Biochemist: The target is the organic solvent tolerance-like N-terminal domain-containing protein from Nitrospirota: MSRRLFITSLLFMLLSPGLCRAADEKPKMKGPITVTSGMLSVDNKEHTALFEKNVVAKTSDMTMAADKMLIFYKEGSGDVTKIEASGNVRMFKETRAITSQNATYYADGEKVVFTGEPKAIDGENVVTGSLMTYFIKEDRSSIENSRVFLKNRKDK

The starting minibinder is: GKDKVTVTYNGKTKTLEVDDQEIPIPDATLEDVTITYEPKDGKPSIDKFLKYVLIVIYYFLNDN

Predicted starting complex, target first:
Amino acid sequence: MSRRLFITSLLFMLLSPGLCRAADEKPKMKGPITVTSGMLSVDNKEHTALFEKNVVAKTSDMTMAADKMLIFYKEGSGDVTKIEASGNVRMFKETRAITSQNATYYADGEKVVFTGEPKAIDGENVVTGSLMTYFIKEDRSSIENSRVFLKNRKDK
Amino acid sequence: GKDKVTVTYNGKTKTLEVDDQEIPIPDATLEDVTITYEPKDGKPSIDKFLKYVLIVIYYFLNDN
């Protein structure tokens, strides 16, 4: 299997240049972004945009869903400062998922904090904790008070 | 080209080519919403997403 990729480095430039690019390229967050919901309310006095009733936000490689997503923005500029997701929160990225009751995106830290029984799932492997933080630019998670459940590994 | 934002609500759809612009931000309530933000360079930004959503909603409300 990997022998075809090793040979590609020298002999197969004409045959697999697109294949090498596709195989080696790891996508960052890419658009378009699509959001669907049963309702959107914009309150210019409170500087909020509230999506509610089955909110689903998708990019090319990430999906986040919740019952509600409340976006806070700065007066004047409209820059997002915080997004509070609540109710049956689910985030999917690649082969991983995080579920929780609540999640908060902080713009100044470019991170998402999951609370309310957060659970990280990768196939049959599950990690729980009291609080989970996903750092968007680093594609990295941090978990407090973690417990790990490995289905196909019987480590003792 | 420019970034594109498409908003659908109550069976109505509007697509705008958008850039950074200043508008009054509206009060609004919309039902059955679908919003698609298409960055011209394929690189989405949450800040641009919200700004462009607000721009399209403003034009939706002022179109009729």
């Amino acid at each position: 299997m990997s022998r075809r990729l090793f040979i590609t480095s020298l002999l197969f430039m004409l045959l697999s240049p697109g294949l090498c690019r596709a195989a080696d390229e790891k996508p960052k967050m890419k658009g378009p972004i699509t959001v669907t919901s049963g309702m959107l309310s914009v309150d210019n006095k409170e500087h909020t945009a509230l999506f509610e009733k089955n909110v689903v936000a998708k990019t090319s490689d990430m999906t986040m869903a919740a019952d509600k997503m409340l976006i806070f923005y700065k007066e004047g500029s409209g820059d997002v400062t915080k997004i509070e997701a609540s109710g049956n929160v689910r985030m999917f990225k690649e082969t991983r998922a995080i579920t929780s009751q609540n999640a908060t995106y902080y713009a100044d830290g470019e991170k998402v904090v999951f609370t309310g029984e957060p659970k990280a799932i990768d196939g049959e492997n599950v990690v729980t904790g009291s609080l989970m933080t996903y750092f968007i630019k680093e594609d990295r998670s941090s978990i407090e008070n973690s417990r790990v459940f490995l289905k196909n590994r019987k480590d003792k | 080209g420019k970034d594109k934002v498409t908003v659908t609500y109550n069976g109505k759809t509007k697509t705008l080519e958008v850039d950074d612009q200043e508008i009054p931000i509206p009060d609004a309530t919309l039902e059955d919403v679908t919003i698609t933000y298409e960055p011209k360079d394929g690189k989405p930004s949450i800040d641009k997403f919200l700004k462009y959503v607000l721009i399209v909603i403003y034009y939706f409300l002022n179109d009729n």

All structures and binding effects discussed here are computed, not measured.

What does the first trial, Ile25Ser + Lys51Thr, do to the binder?

Structural biologist: It is predicted to be neutral. Ser25 keeps the backbone hydrogen bond and packing with target Asn44 but no longer reaches target Tyr73. In the binder's helix, Thr51 gives up a salt bridge to target Asp79. New contacts elsewhere, including binder Phe49 against target Phe51, may compensate. The starting design remains the template, the best so far, on which each trial builds.

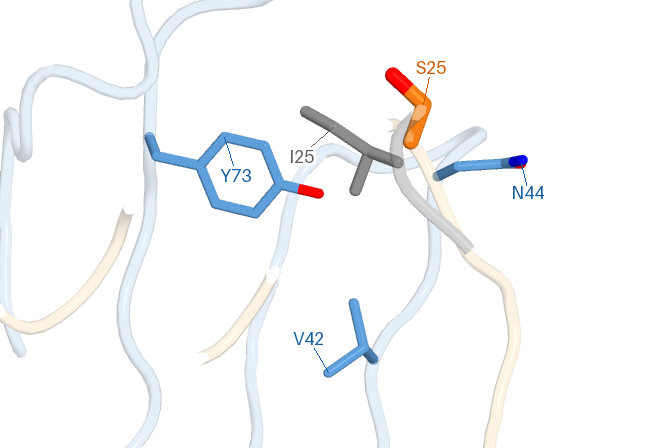
Ile25Ser beside target Val42, Asn44 and Tyr73, with the old side chain gray, the new one orange and target residues blue. The close-ups each come from a single predicted structure, whose polar contacts are dashed; a bond that most other predictions lack is treated as absent in the text.

Biochemist: What about Ile46Leu + Lys51Val?

Structural biologist: That pair is predicted to be deleterious. In the helix, Leu46 still lies against target Tyr105 but trades target Val80 for Met29. Val51 loses the salt bridge and only grazes target Ser77. Either replacement could be responsible.

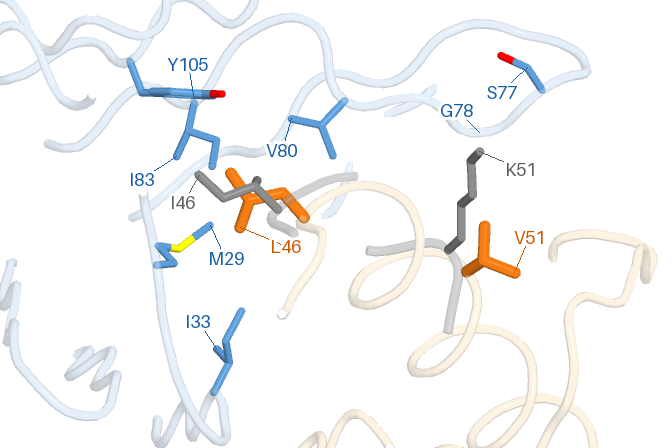
Ile46Leu + Lys51Val with target Met29, Ser77, Val80 and Tyr105.

Biochemist: How does Leu30Ser fare?

Structural biologist: The prediction is strongly deleterious. Leu30 sits in the binder's third strand, pairing its backbone with target Leu40. With serine, no reliable binding arrangement emerges. Serine could make the same backbone bond, so I infer that the hydrophobic side chain helps hold the strand in place.

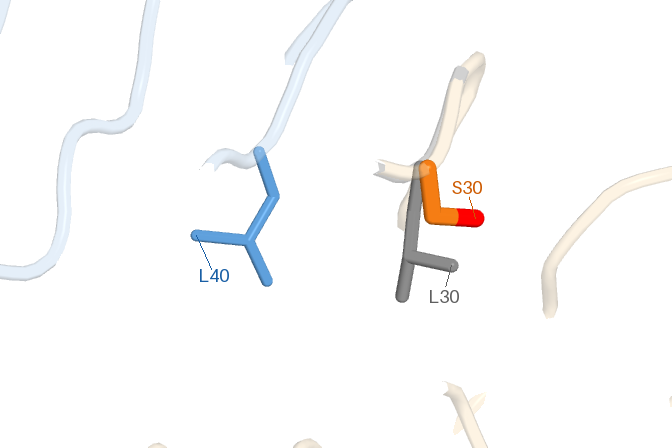
Leu30Ser next to target Leu40.

Biochemist: And Lys51Met?

Structural biologist: It is predicted to be deleterious. Lysine lies along target Gly78 and Asp79, pairing with the aspartate's charge, whereas uncharged methionine finds no lasting contact. The salt bridge probably helps, although the first trial suggests its loss can be offset.

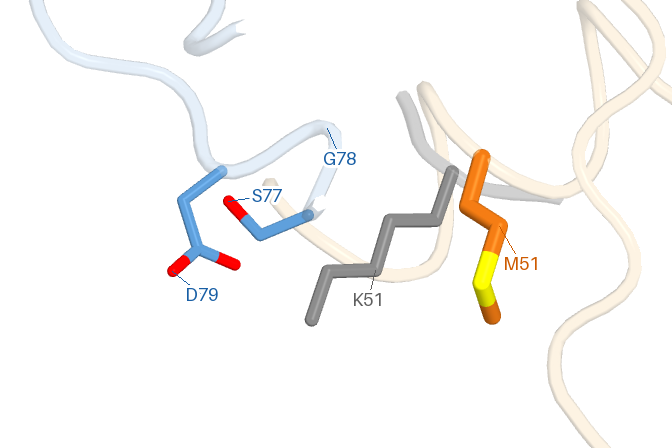
Lys51Met near target Ser77, Gly78 and Asp79.

Biochemist: What happens with Ile25Lys + Ile46Arg?

Structural biologist: Together they are predicted to be deleterious. Lys25 still touches target Asn44 but loses its backbone bond there and its contact with target Tyr73. Arg46 gains a hydrogen bond to target Tyr105 while leaving target Val80. Charged side chains may suit these partly hydrophobic spots poorly.

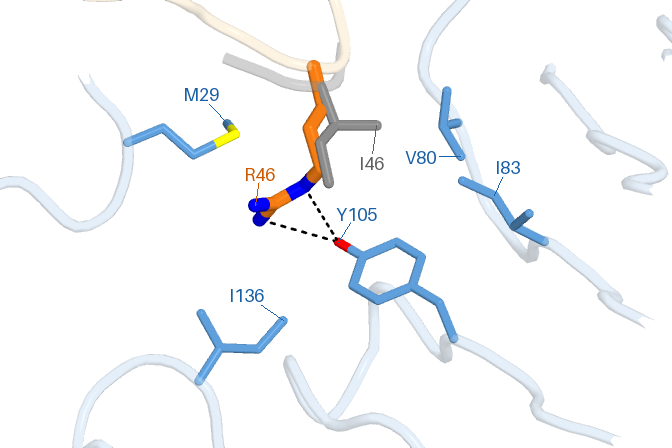
Ile46Arg among target Met29, Val80, Ile83 and Tyr105.

Biochemist: What does Tyr37Phe + Ile46Val + Phe49Tyr give?

Structural biologist: A deleterious effect is predicted. In the binder's fourth strand, Phe37 keeps its backbone pairing with target Ile33 but stops packing against it. The shorter Val46 loses target Val80, while Tyr49 retains target Ile33 and Val35. All three replacements at position 46 lose the Val80 contact, which is suggestive, but none comes alone.

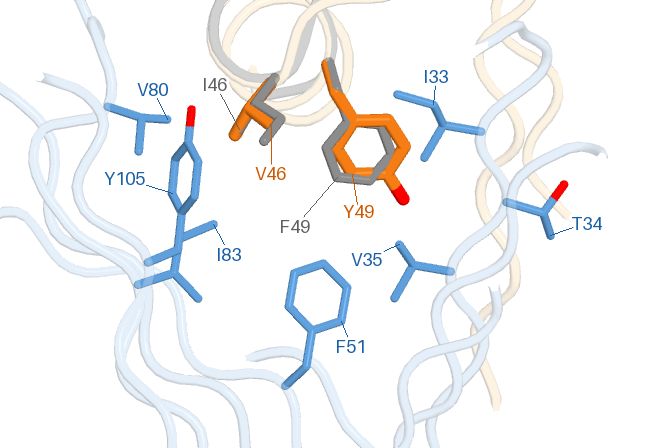
Ile46Val + Phe49Tyr with target Ile33, Val35, Val80 and Tyr105.

Biochemist: How about Lys43Glu + Asp47Ser?

Structural biologist: This trial is predicted to be beneficial, and both replacements enter the template. Binder Asp47 sits close to target Asp79, another negative charge. Serine removes that likely repulsion and keeps the hydrogen bond to the backbone of target Val80. In the preceding loop, Glu43 brushes target Lys28, where lysine has no stable partner. Both suggest better charge matching, though their shares cannot be separated.

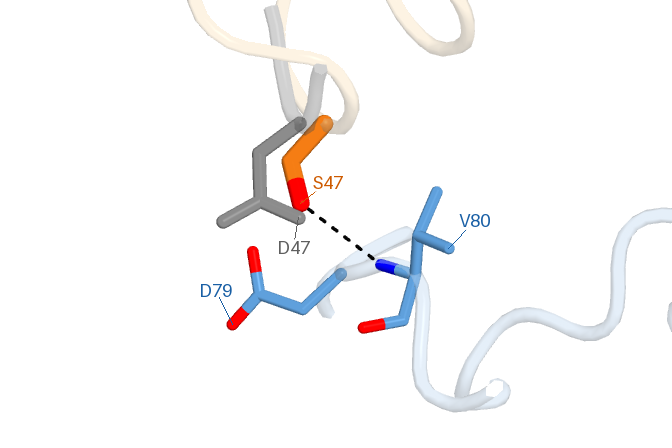
Asp47Ser beside target Asp79 and Val80.

Biochemist: What comes of Ile23Pro + Ile25Thr + Asp32Asn?

Structural biologist: These three loop replacements are predicted to be beneficial as a group and are carried forward. Pro23 rests against target Ser77 and Gly78, whereas Ile23 has no regular contact. Thr25 gives up target Tyr73 but adds a side-chain hydrogen bond to target Asn44. Asn32 preserves the backbone pairing with target Gly38. A closer fit to the target's loops is a plausible explanation.

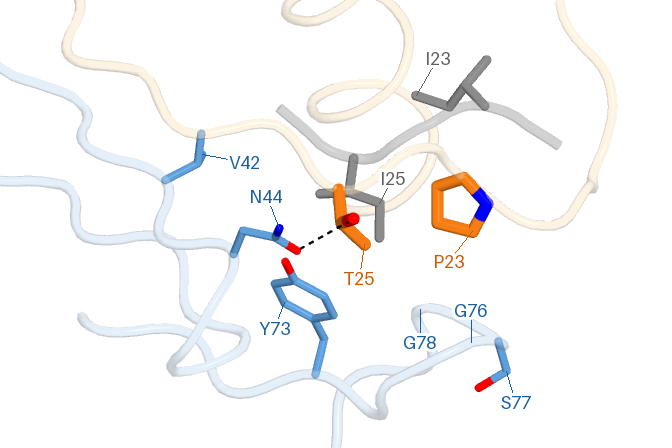
Ile23Pro + Ile25Thr with target Asn44, Tyr73, Ser77 and Gly78.

Biochemist: What does Thr25Ile do on that template?

Structural biologist: It is predicted to be strongly deleterious. Threonine's hydroxyl, which bonds to target Asn44, is gone, and the complex becomes too uncertain to read contacts from. Since the starting design accommodates isoleucine here, the preference may depend on neighbors such as binder Pro23.

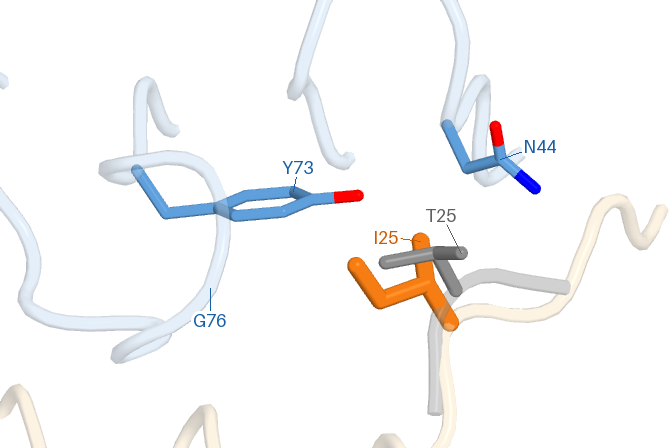
Thr25Ile near target Asn44, Tyr73 and Gly76.

Biochemist: And Pro44Ala?

Structural biologist: The prediction is neutral, so the template keeps proline. Alanine preserves this loop's contact with target Ile33 and adds packing and a backbone hydrogen bond with target Met29. Elsewhere, binder Thr29 loses its hydrogen bond to target Ser41, so gains and losses may cancel.

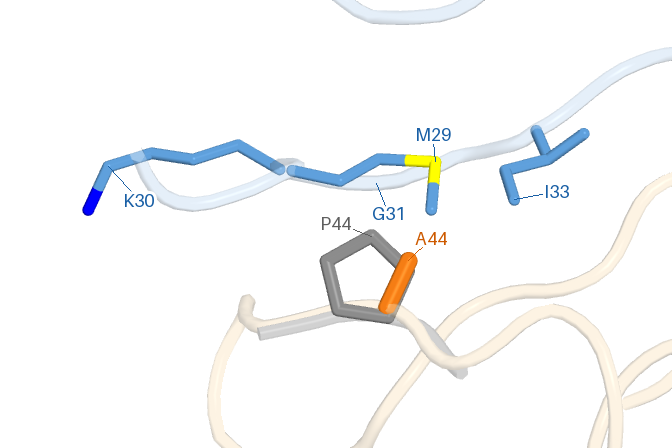
Pro44Ala alongside target Met29, Lys30, Gly31 and Ile33.

Biochemist: What is the effect of Val18Leu?

Structural biologist: It is predicted to be beneficial and joins the template. Position 18 lies in the binder's second strand, and neither side chain consistently touches the target. The contacts do not explain the gain; better packing within the binder is one possibility.

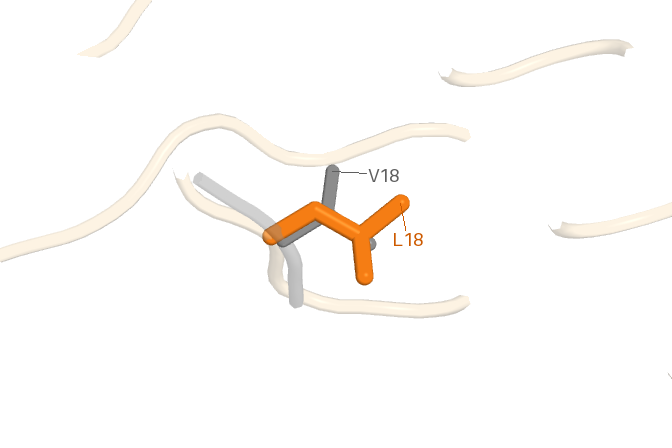
Val18Leu, with no target residue close enough to be drawn.

Biochemist: How does Ala28Val + Asn32Asp turn out?

Structural biologist: Strongly deleterious, by prediction. Both positions keep their backbone bonds, to target Val42 and Gly38 respectively. Val28 now presses against Val42, while binder Ile57 loses contact with that same residue. Crowding could be the cause, as could the restored negative charge at position 32.

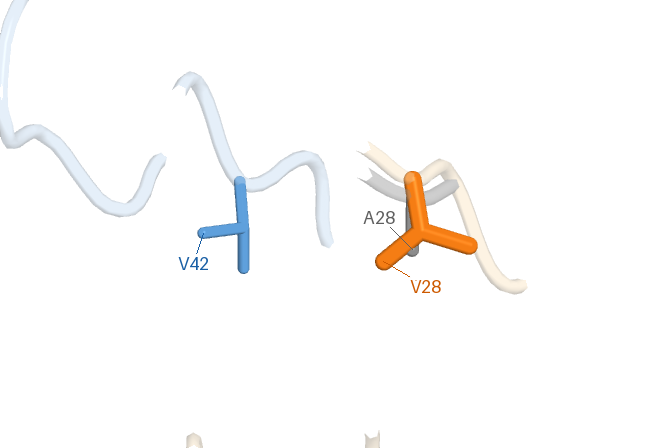
Ala28Val next to target Val42.

Biochemist: What about Glu22Ala + Asn32Gln?

Structural biologist: This combination is also predicted to be strongly deleterious. Ala22 only skims target Gly76, which glutamate lies against, and Gln32 retains the backbone bond to target Gly38. Binder Thr25 loses its side-chain bond to target Asn44, and binder Ile57 leaves target Val42. These modest shifts do not clearly account for so large an effect.

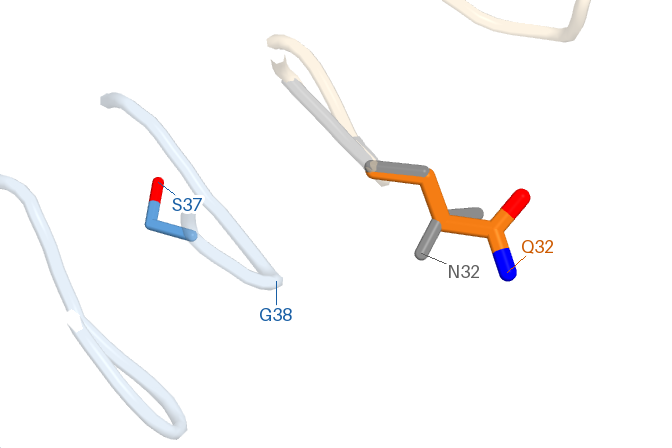
Asn32Gln beside target Ser37 and Gly38.

Biochemist: And Pro23Leu + Tyr37Phe?

Structural biologist: The predicted effect is strongly deleterious. Leu23 still meets target Gly78 and Phe37 keeps its contacts with target Ile33, though binder Thr25 again loses its side-chain bond. Proline's rigidity or tyrosine's hydroxyl may matter in ways these contacts do not show.

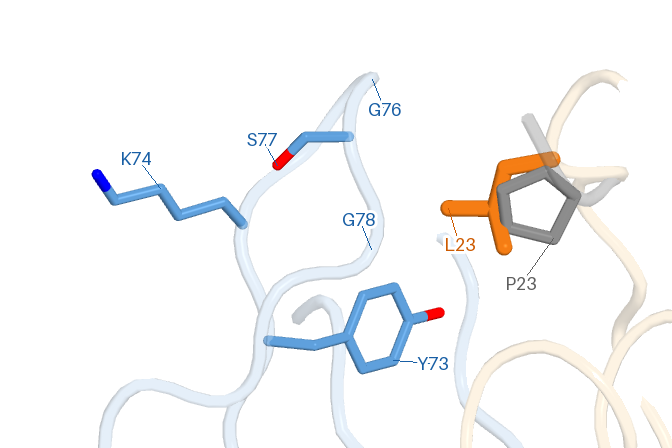
Pro23Leu with target Tyr73, Gly76, Ser77 and Gly78.

Biochemist: What happens with Ala28Lys + Glu43Gln + Leu50Tyr?

Structural biologist: The set is predicted to be strongly deleterious. Lys28 keeps the binder's backbone pairing with target Val42, but Gln43 loses the salt bridge that glutamate makes with the target's own Lys28 in this template. In the helix, Tyr50 keeps target Ile71, Tyr73 and Val80 and adds Phe51 and Ile83. Meanwhile, binder Ile46 loses target Val80 and binder Phe49 loses target Phe51, so the larger ring may gain contacts at its neighbors' expense.

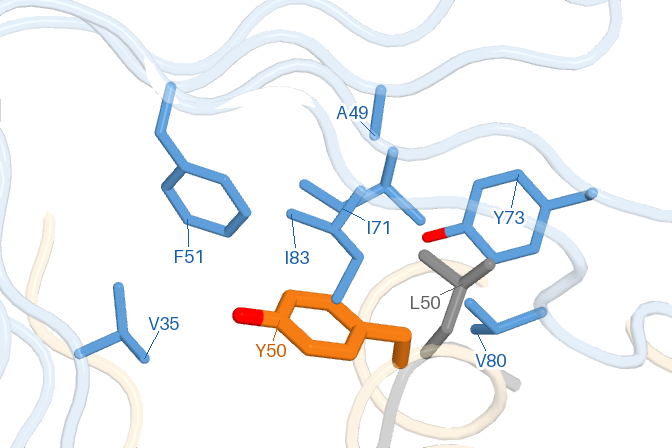
Leu50Tyr among target Phe51, Ile71, Tyr73, Val80 and Ile83.

Biochemist: How does Thr25Ile + Pro44Asp compare with the template?

Structural biologist: It is predicted to be strongly deleterious. Ile25 reaches target Tyr73 but cannot make a side-chain hydrogen bond to target Asn44. Asp44 forms a backbone bond with target Met29 while losing proline's packing along target Met29, Lys30, Gly31 and Ile33. Thr25Ile alone already carries a large predicted penalty, so aspartate's share is unclear.

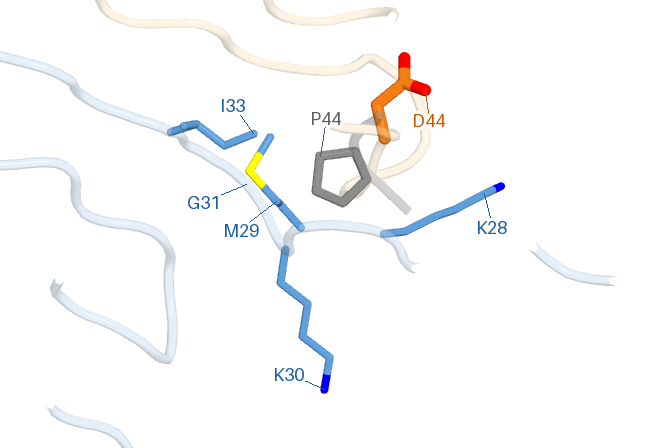
Pro44Asp near target Met29, Lys30, Gly31 and Ile33.

Biochemist: What does Asp27Asn + Phe60Met do?

Structural biologist: The pair is predicted to be beneficial and becomes part of the template. Asn27 removes a negative charge from the binder loop near target Asp43, keeps the hydrogen bond to the backbone of target Asn44, and adds one to its side chain. Binder Thr25 loses its own side-chain bond there but gains contact with target Tyr73. Helix position 60 has no persistent target contact with either residue. Asn27 offers the more visible explanation, but it is not tested alone.

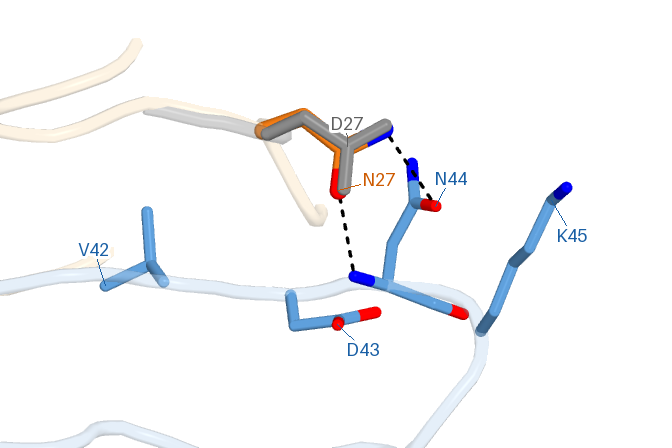
Asp27Asn beside target Val42, Asp43, Asn44 and Lys45.

Biochemist: Which design is best overall?

Structural biologist: The one carrying Val18Leu + Ile23Pro + Ile25Thr + Asp27Asn + Asp32Asn + Lys43Glu + Asp47Ser + Phe60Met. It is predicted to be far better than the start, with a confidently modelled interface.

Its sequence is: GKDKVTVTYNGKTKTLELDDQEPPTPNATLENVTITYEPKDGEPSISKFLKYVLIVIYYMLNDN

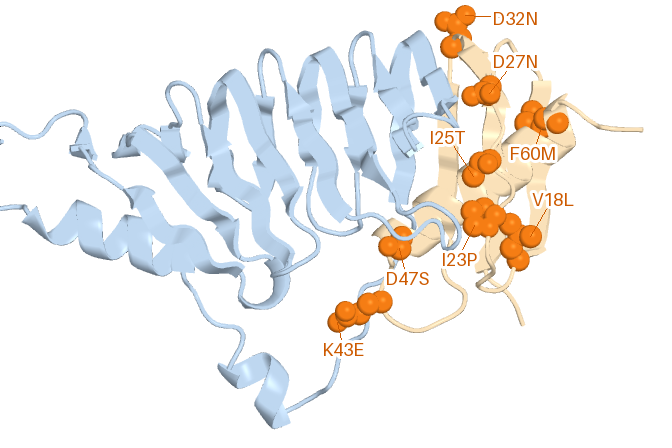
The whole final complex, with the target pale blue, the binder pale orange and side chains that differ from the start as orange spheres.

Biochemist: So what does this target want from a binder?

Structural biologist: The predictions favor backbone pairing along target Ile33 to Val42, supplied by binder positions 28, 30, 32, 33, 35 and 37. Side chains matter there too, with leucine strongly preferred to serine at 30. Alongside, the binder's helix lays hydrophobic Ile46, Phe49, Leu50 and Leu54 over a surface that includes target Val35, Phe51, Ile71, Tyr73 and Val80.

Around that core, the favored designs put uncharged polar residues at binder positions 27 and 47, near target Asp43 and Asp79, and lysine at 51 to pair with Asp79. They also carry proline at 23, threonine at 25 and, away from the interface, leucine at 18.

The predictions argue against restoring isoleucine at 25 in the improved designs and against methionine at 51. More tentatively, since these changes come only in combinations, they discourage acidic residues facing the target's aspartates, bulkier side chains at 28 and 50, and replacing binder Asn32, Tyr37 or Ile46.